Scientist: The target is a DUF4926 domain-containing protein from Cyanobacteriota: MSQIKEYDVVALTENVQAIHKETGQPILLQRGQVGTVVMVFDREAFLIDFSDSKGTTYAMETLPASKLMHLIYEPTEYAK

The starting binder is a nanobody: EVQLVESGGGVVQPGGSLRLSCAASGFSFRYATMYWYRQAAGIERELIASIYPNGDTSYVDSVKGRFTISRDNSENTMYLQMNSLRAEDTGLYYCAAKYPVLGPDGSVDIYSYWGQGTLVTVSS

Structure prediction before any mutation:
Amino acid sequence: MSQIKEYDVVALTENVQAIHKETGQPILLQRGQVGTVVMVFDREAFLIDFSDSKGTTYAMETLPASKLMHLIYEPTEYAK
Amino acid sequence: EVQLVESGGGVVQPGGSLRLSCAASGFSFRYATMYWYRQAAGIERELIASIYPNGDTSYVDSVKGRFTISRDNSENTMYLQMNSLRAEDTGLYYCAAKYPVLGPDGSVDIYSYWGQGTLVTVSS
């Protein structure tokens, strides 16, 4: 299975309590919420940027691989 | 054992400056998101500044332009430079950390930790 890497697009596999980056208030991110990997840690944890439709980051959270699904645009093999 | 130890609090006149430090040990500081919270008497703690492992920062409106959060990963220390202090900045200032921990089963969990606080008093 592919490893999640920097700049991959991921979705949450479960609800996650987060902190709104602009207000500092708690928010709930939902299963299916989409974000971008901006940093990878050795222990299979990732800093995820959650941006709104205008491109503004509303949350940035460190999450384990177990709470993320790597979203794959293109096939990994093209001849079999 | 995880420890977060704040220092640098004190009494200062309005318009003055203070620099708070948070010395961290017992975890991988460079992987942590670090926070400053403050608590005035009779009020719940409020987040005032954040610094992420990638160096990105954020501030609540009441401190923007006056406070600067920073970190030194080689010293495992976070700082808060507080300028143009006001009476309403009086309170107990806490550092906090959120970071990934490898569990014994090989899974990774995200843990939160708090310091004991350092008192800042701004009085005229």

With both chains numbered sequentially, rather than by an antibody scheme, where do they meet?

Colleague: The structures and binding effects here are model predictions, so experiments might show something different. The site is mostly strands, with adjoining loops. In the binder's CDR1, Y31 rests on target F41 and hydrogen-bonds to D42, while binder Y35 meets target I19. Framework L47 touches target G24.

In CDR2, Y52, P53 and N54 cover the target's hydrophobic M39, F41, L47 and M60, and binder Y52, T57 and S58 engage target K21. In CDR3, K98 forms a salt bridge with target E61, while P100, V108 and I110 cover target A45 and T62 through P64. This design is our first incumbent, the best so far.

Scientist: Would ordering Y31L give me a better binder than I have now?

Colleague: No, it is predicted to be worse. Leucine still touches target F41 but cannot hydrogen-bond to D42. New contacts from binder D56 to target M60 and binder S58 to target K21 apparently don't compensate.

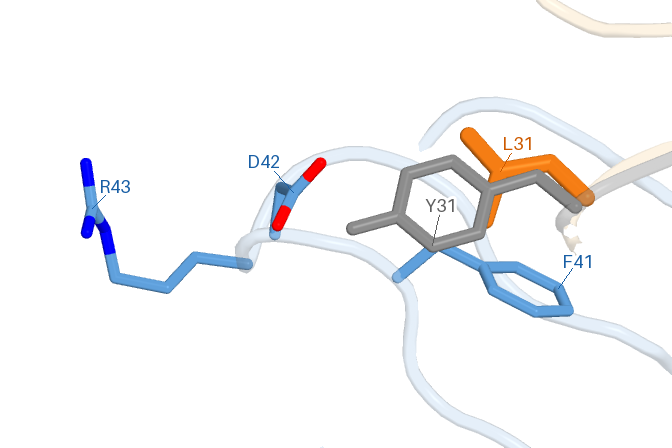
Y31L beside target F41, D42 and R43, with the old side chain gray, the new one orange and target residues blue. In every panel, a dashed line is a polar contact in that particular model; the discussion ignores those that don't recur across predictions.

Scientist: Does Y31F+T57S bind more tightly than the incumbent?

Colleague: No, less tightly, by prediction. Phenylalanine lies against target F41 and D42 but lacks the hydrogen-bonding hydroxyl. Binder S57 keeps the backbone hydrogen bond to target K21. That points toward position 31, though the swaps aren't separated here.

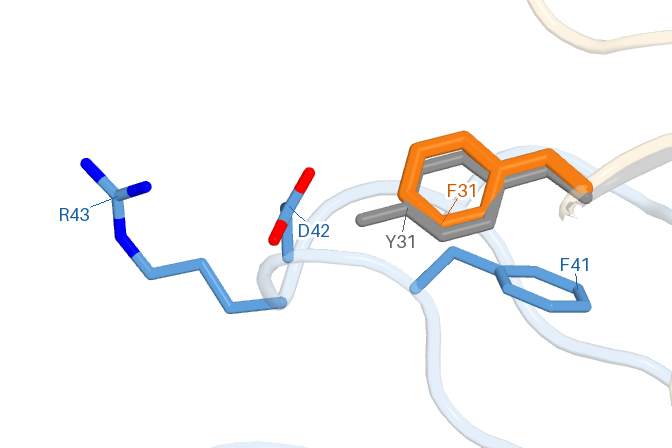
Y31F beside target F41, D42 and R43.

Scientist: What does P53I do to target engagement?

Colleague: The predicted engagement is far weaker. Proline nestles against target M39, F41 and L47, whereas the variant has no reliably modelled placement. The larger, branched side chain may not fit, or CDR2 may need proline's rigidity.

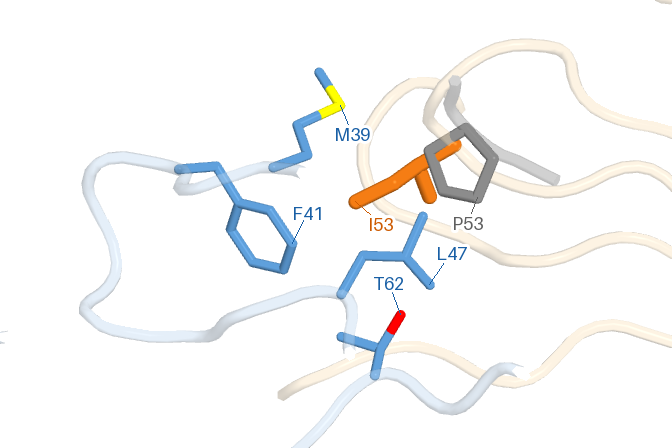
P53I with target M39, F41, L47 and T62.

Scientist: True or false: with P100R, the binder no longer binds as well as the incumbent.

Colleague: True, it is expected to bind less well. Arginine gains a salt bridge with target E61 and hydrogen bonds to the backbone of Q17 and T62, but gives up proline's contact with A45. Those polar bonds may not repay the cost of desolvating and ordering a long, charged side chain.

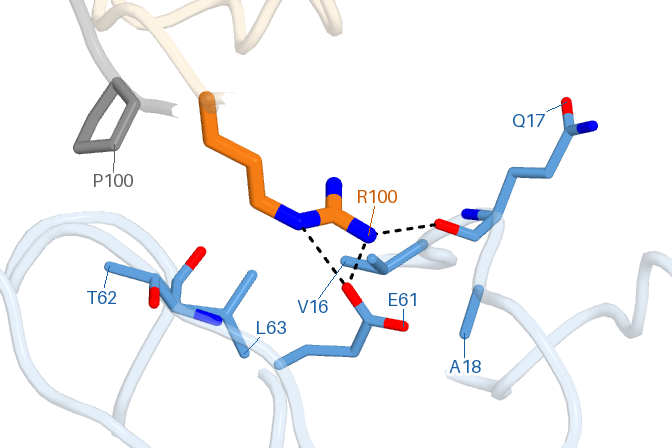
P100R near target Q17, E61 and T62, with the old binder laid onto the new pose.

Scientist: Would Y31V get me a better binder?

Colleague: No, the prediction is a roughly equivalent one, so the incumbent stays. Valine keeps the contact with target F41 and loses the bond to D42, just as leucine does. The hydrogen bond alone therefore can't explain the ranking, and the contacts don't show why valine is tolerated.

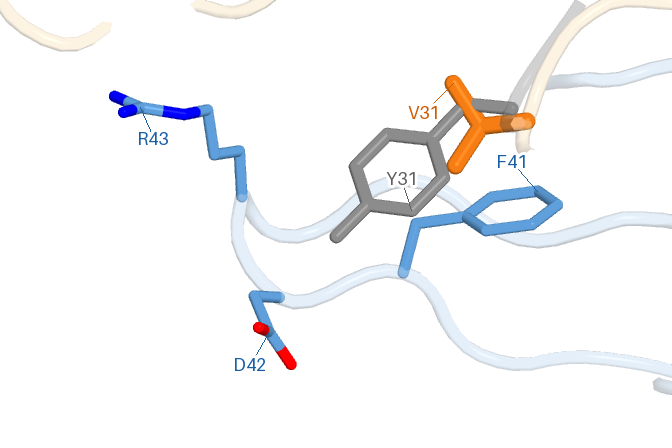
Y31V beside target F41, D42 and R43.

Scientist: Does the Y52Q variant hold the target more tightly?

Colleague: No, the modelled binding is looser. Tyrosine lies against target K21 and M60, while glutamine keeps M60 and trades K21 for target L47. Binder P100 also loses target T62, despite small gains elsewhere. A broad ring probably suits the nonpolar stretches of lysine and methionine better than an amide does.

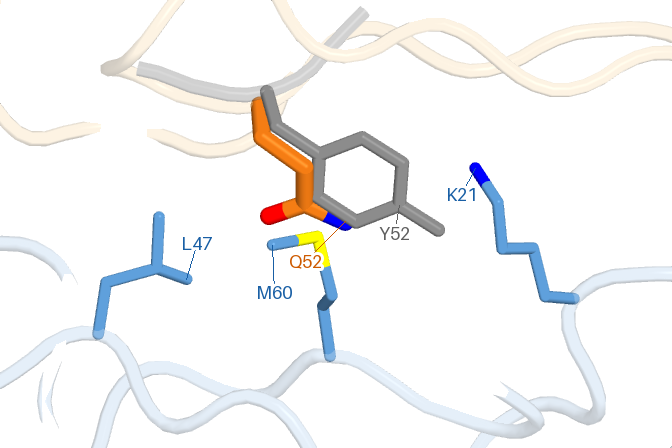
Y52Q with target K21, L47 and M60.

Scientist: Predict the consequence of Y31F+K98H for engagement.

Colleague: Much weaker engagement is expected, and no trustworthy pose emerges. The swaps remove both the hydroxyl that bonds to target D42 and the lysine that pairs with target E61. Histidine is shorter and mostly uncharged, so it is plausibly a poor substitute, but its effect isn't isolated.

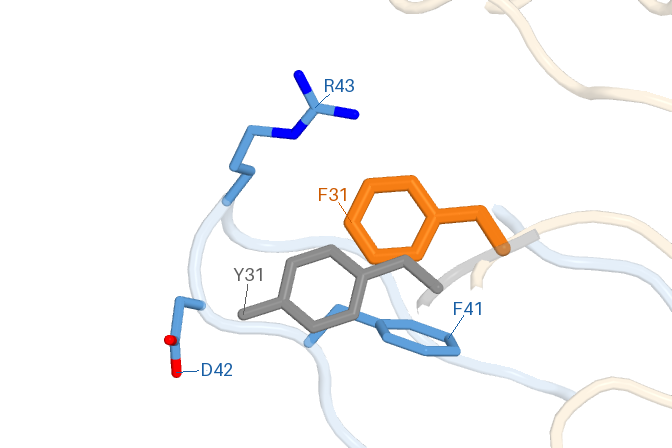
Y31F, one swap of the pair, with target F41, D42 and R43.

Scientist: True or false: Y52D falls short of the incumbent.

Colleague: True, its predicted binding is far poorer. The pose is too uncertain for reading contacts. Aspartate might seem a partner for target K21, but it removes the ring and puts a charge near hydrophobic target L47 and M60. Like glutamine, it suggests this position needs nonpolar surface.

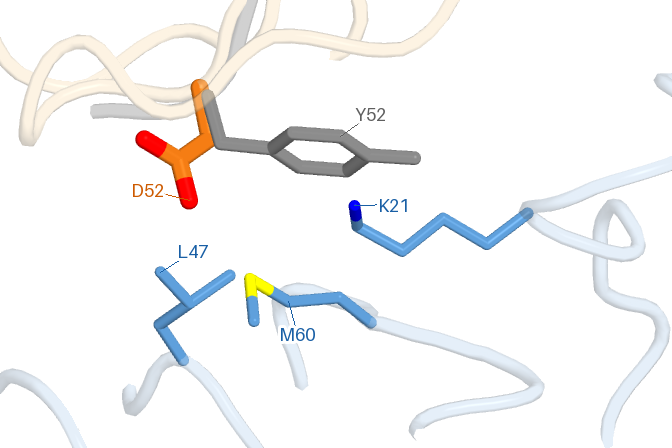
Y52D laid onto the earlier design's pose, with target K21, L47 and M60.

Scientist: Would ordering D109S+Y111L give me a better binder?

Colleague: Yes, a better one by prediction, and it becomes the incumbent. Neither CDR3 position touches the target consistently, before or after. Binder S58 gains packing against target K21, but that also happens in losing variants, so the contacts don't explain the result. An effect on loop shape or charge is possible, and neither swap can take sole credit.

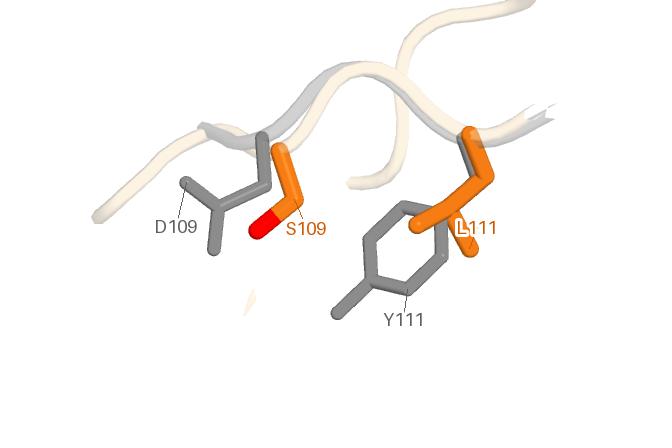
D109S+Y111L, with no target residue close enough to draw.

Scientist: Does adding V108L make binding tighter?

Colleague: No, it is computed to be much less tight. In the incumbent, valine sits against target E44 and P64. Leucine keeps both and adds A45, so the contacts alone don't account for the drop. Its longer reach may strain the way CDR3 settles.

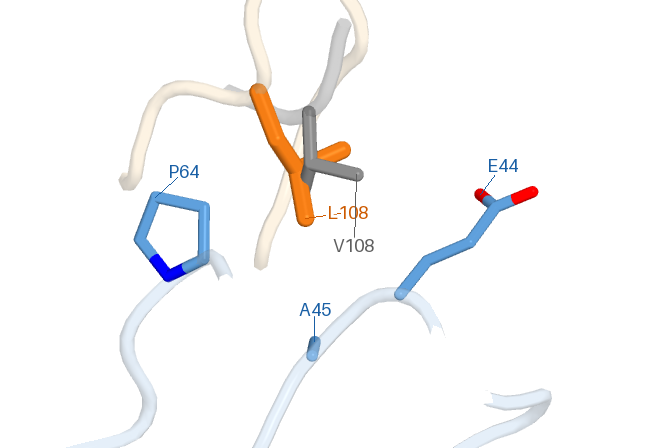
V108L with target E44, A45 and P64.

Scientist: What consequence does Y31F alone have for this incumbent's engagement?

Colleague: The prediction is weaker engagement. Tyrosine touches target F41 and D42 and hydrogen-bonds to the latter, while phenylalanine retains only F41. Since just the hydroxyl differs, it appears useful when this position carries an aromatic ring.

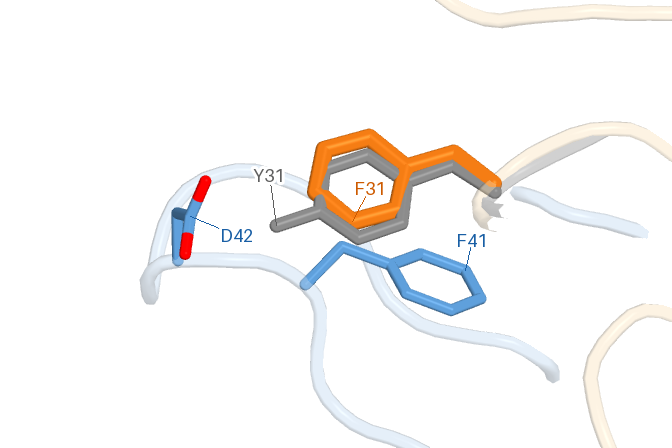
Y31F beside target F41 and D42.

Scientist: True or false: with V108K, the binder no longer binds as well.

Colleague: True, it is modelled to bind less well. Valine's contacts with target E44 and P64 disappear, lysine finds no lasting partner, and the pose shifts. An acidic neighbor doesn't guarantee a salt bridge, and compact packing seems to suit this spot better.

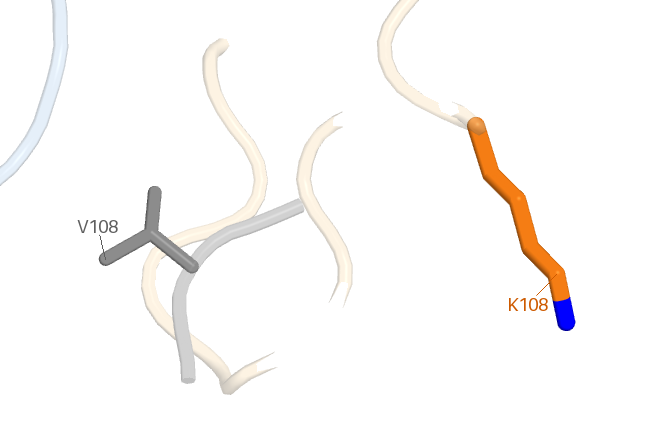
V108K, with the old binder laid onto the new pose and no target residue close enough to draw.

Scientist: Would I get a better binder with Y99T?

Colleague: Yes, it is predicted to be better, and the swap is carried forward. Neither residue makes a persistent target contact, so there is no direct explanation. Position 99 lies between binder K98 and P100, and a small, beta-branched residue might help position those interface neighbors.

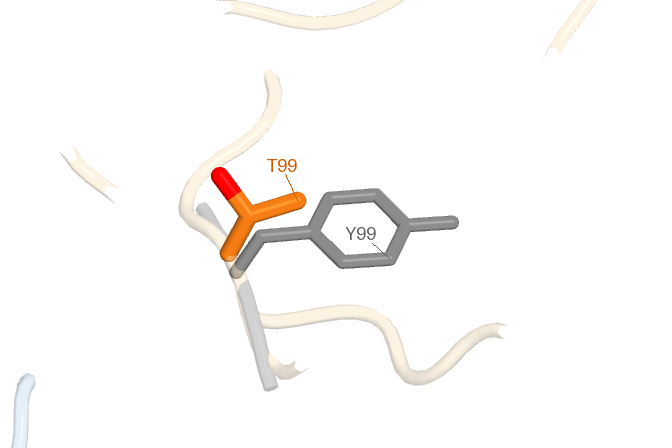
Y99T, with no target residue near enough to show.

Scientist: Does P53V+V108I bind more tightly than that incumbent?

Colleague: No, far less tightly in the predictions. Binder V53 keeps target M39 and F41 but loses target L47. Binder I108 touches target E44 and P64, as valine does. Both positions are sensitive in earlier variants, so either swap could contribute.

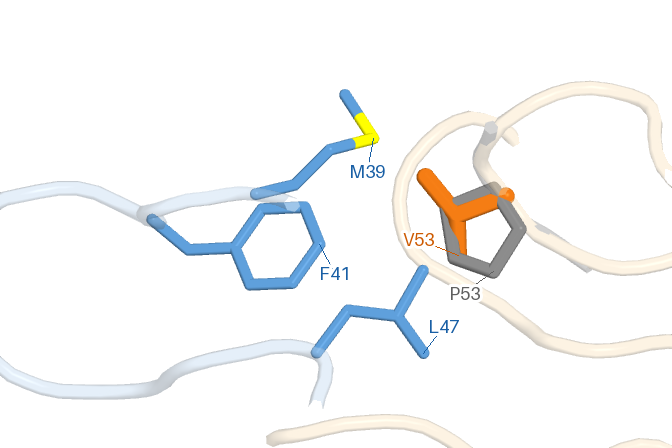
P53V with target M39, F41 and L47.

Scientist: Predict what L102F does to engagement.

Colleague: Stronger engagement is expected, making this the new incumbent. Leucine at this CDR3 position reaches only target E44, whereas phenylalanine spreads across F41, D42, E44 and A45. The flat ring probably covers surface that leucine leaves open, beside the patch held by binder Y31.

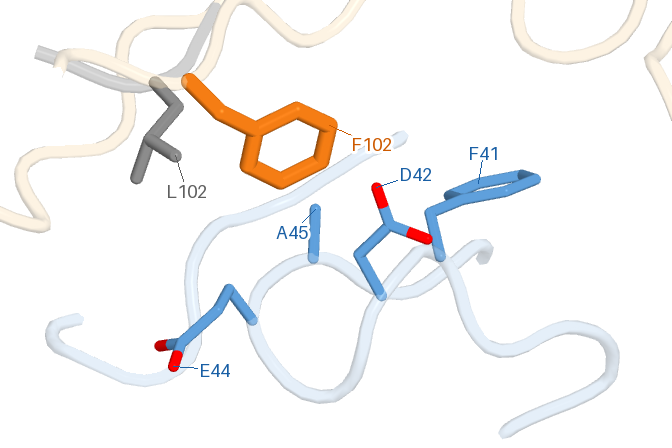
L102F with target F41, D42, E44 and A45.

Scientist: True or false: I110Q binds less well than the incumbent.

Colleague: True, according to the prediction. Isoleucine lies along target T62, L63 and P64, and glutamine replaces that packing with a hydrogen bond to the T62 backbone. Elsewhere, binder R30 gains a salt bridge with target D42, but binder D56 loses one with target K21, and binder P53 loses target M39. The new polar contacts seem not to make up for the losses.

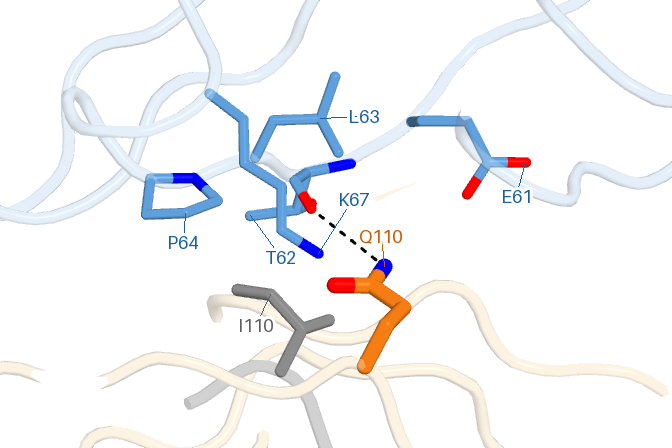
I110Q with target E61, T62, L63, P64 and K67.

Scientist: Would ordering Y31V+F102I improve on what I have?

Colleague: No, the computed result is a worse binder. Binder V31 keeps target F41 but loses D42, and binder I102 holds none of the ring's contacts. Y31V is about neutral in the starting design, which casts suspicion on F102I, although the background now differs.

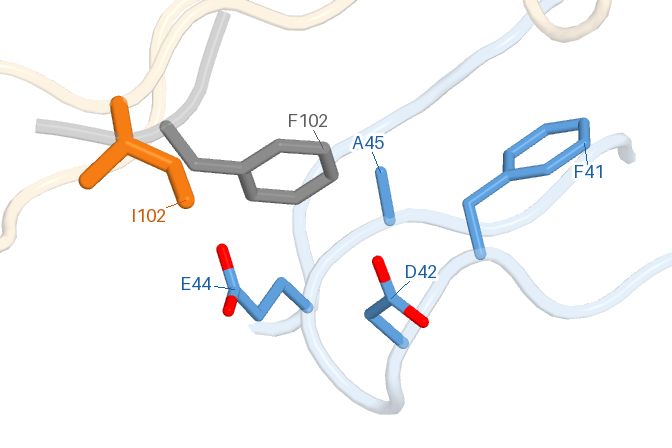
F102I with target F41, D42, E44 and A45.

Scientist: Which design ranks highest overall?

Colleague: The one carrying Y99T+L102F+D109S+Y111L. It is predicted to bind far better than the start, with a confidently modelled interface: EVQLVESGGGVVQPGGSLRLSCAASGFSFRYATMYWYRQAAGIERELIASIYPNGDTSYVDSVKGRFTISRDNSENTMYLQMNSLRAEDTGLYYCAAKTPVFGPDGSVSILSYWGQGTLVTVSS

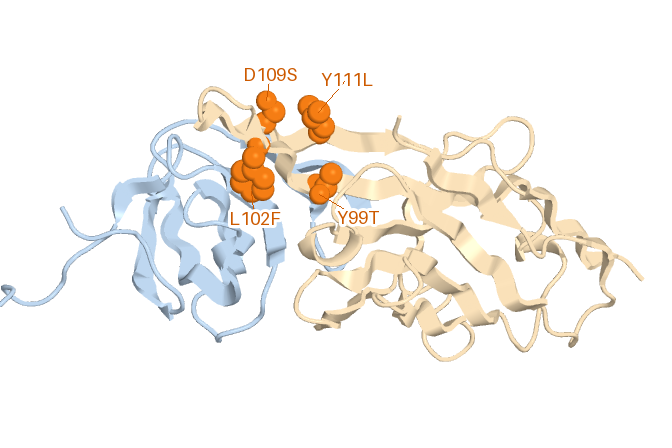
The final complex, with the target pale blue, the binder pale orange and side chains that differ from the start as orange spheres.

Scientist: So what does this target want from a binder?

Colleague: The predictions favor closely fitted nonpolar packing. That means tyrosine at binder 52 against target K21, L47 and M60, proline at 53 against target M39, F41 and L47, and phenylalanine at 102 over target F41, D42, E44 and A45. Along target T62 to P64, they favor binder P100, a compact V108 and a hydrophobic I110.

Polar contacts accompany that packing, with binder K98 pairing with target E61, binder D56 with target K21, and binder Y31 with target D42. At 31, tyrosine beats leucine and phenylalanine, though valine matches it in the starting design. CDR3 residues without direct contacts matter too, with T99 and the S109 and L111 pair favored.

The predictions argue against replacing either proline, enlarging 108, or trading packing at 52 or 110 for polar groups, even where a hydrogen bond or salt bridge looks available.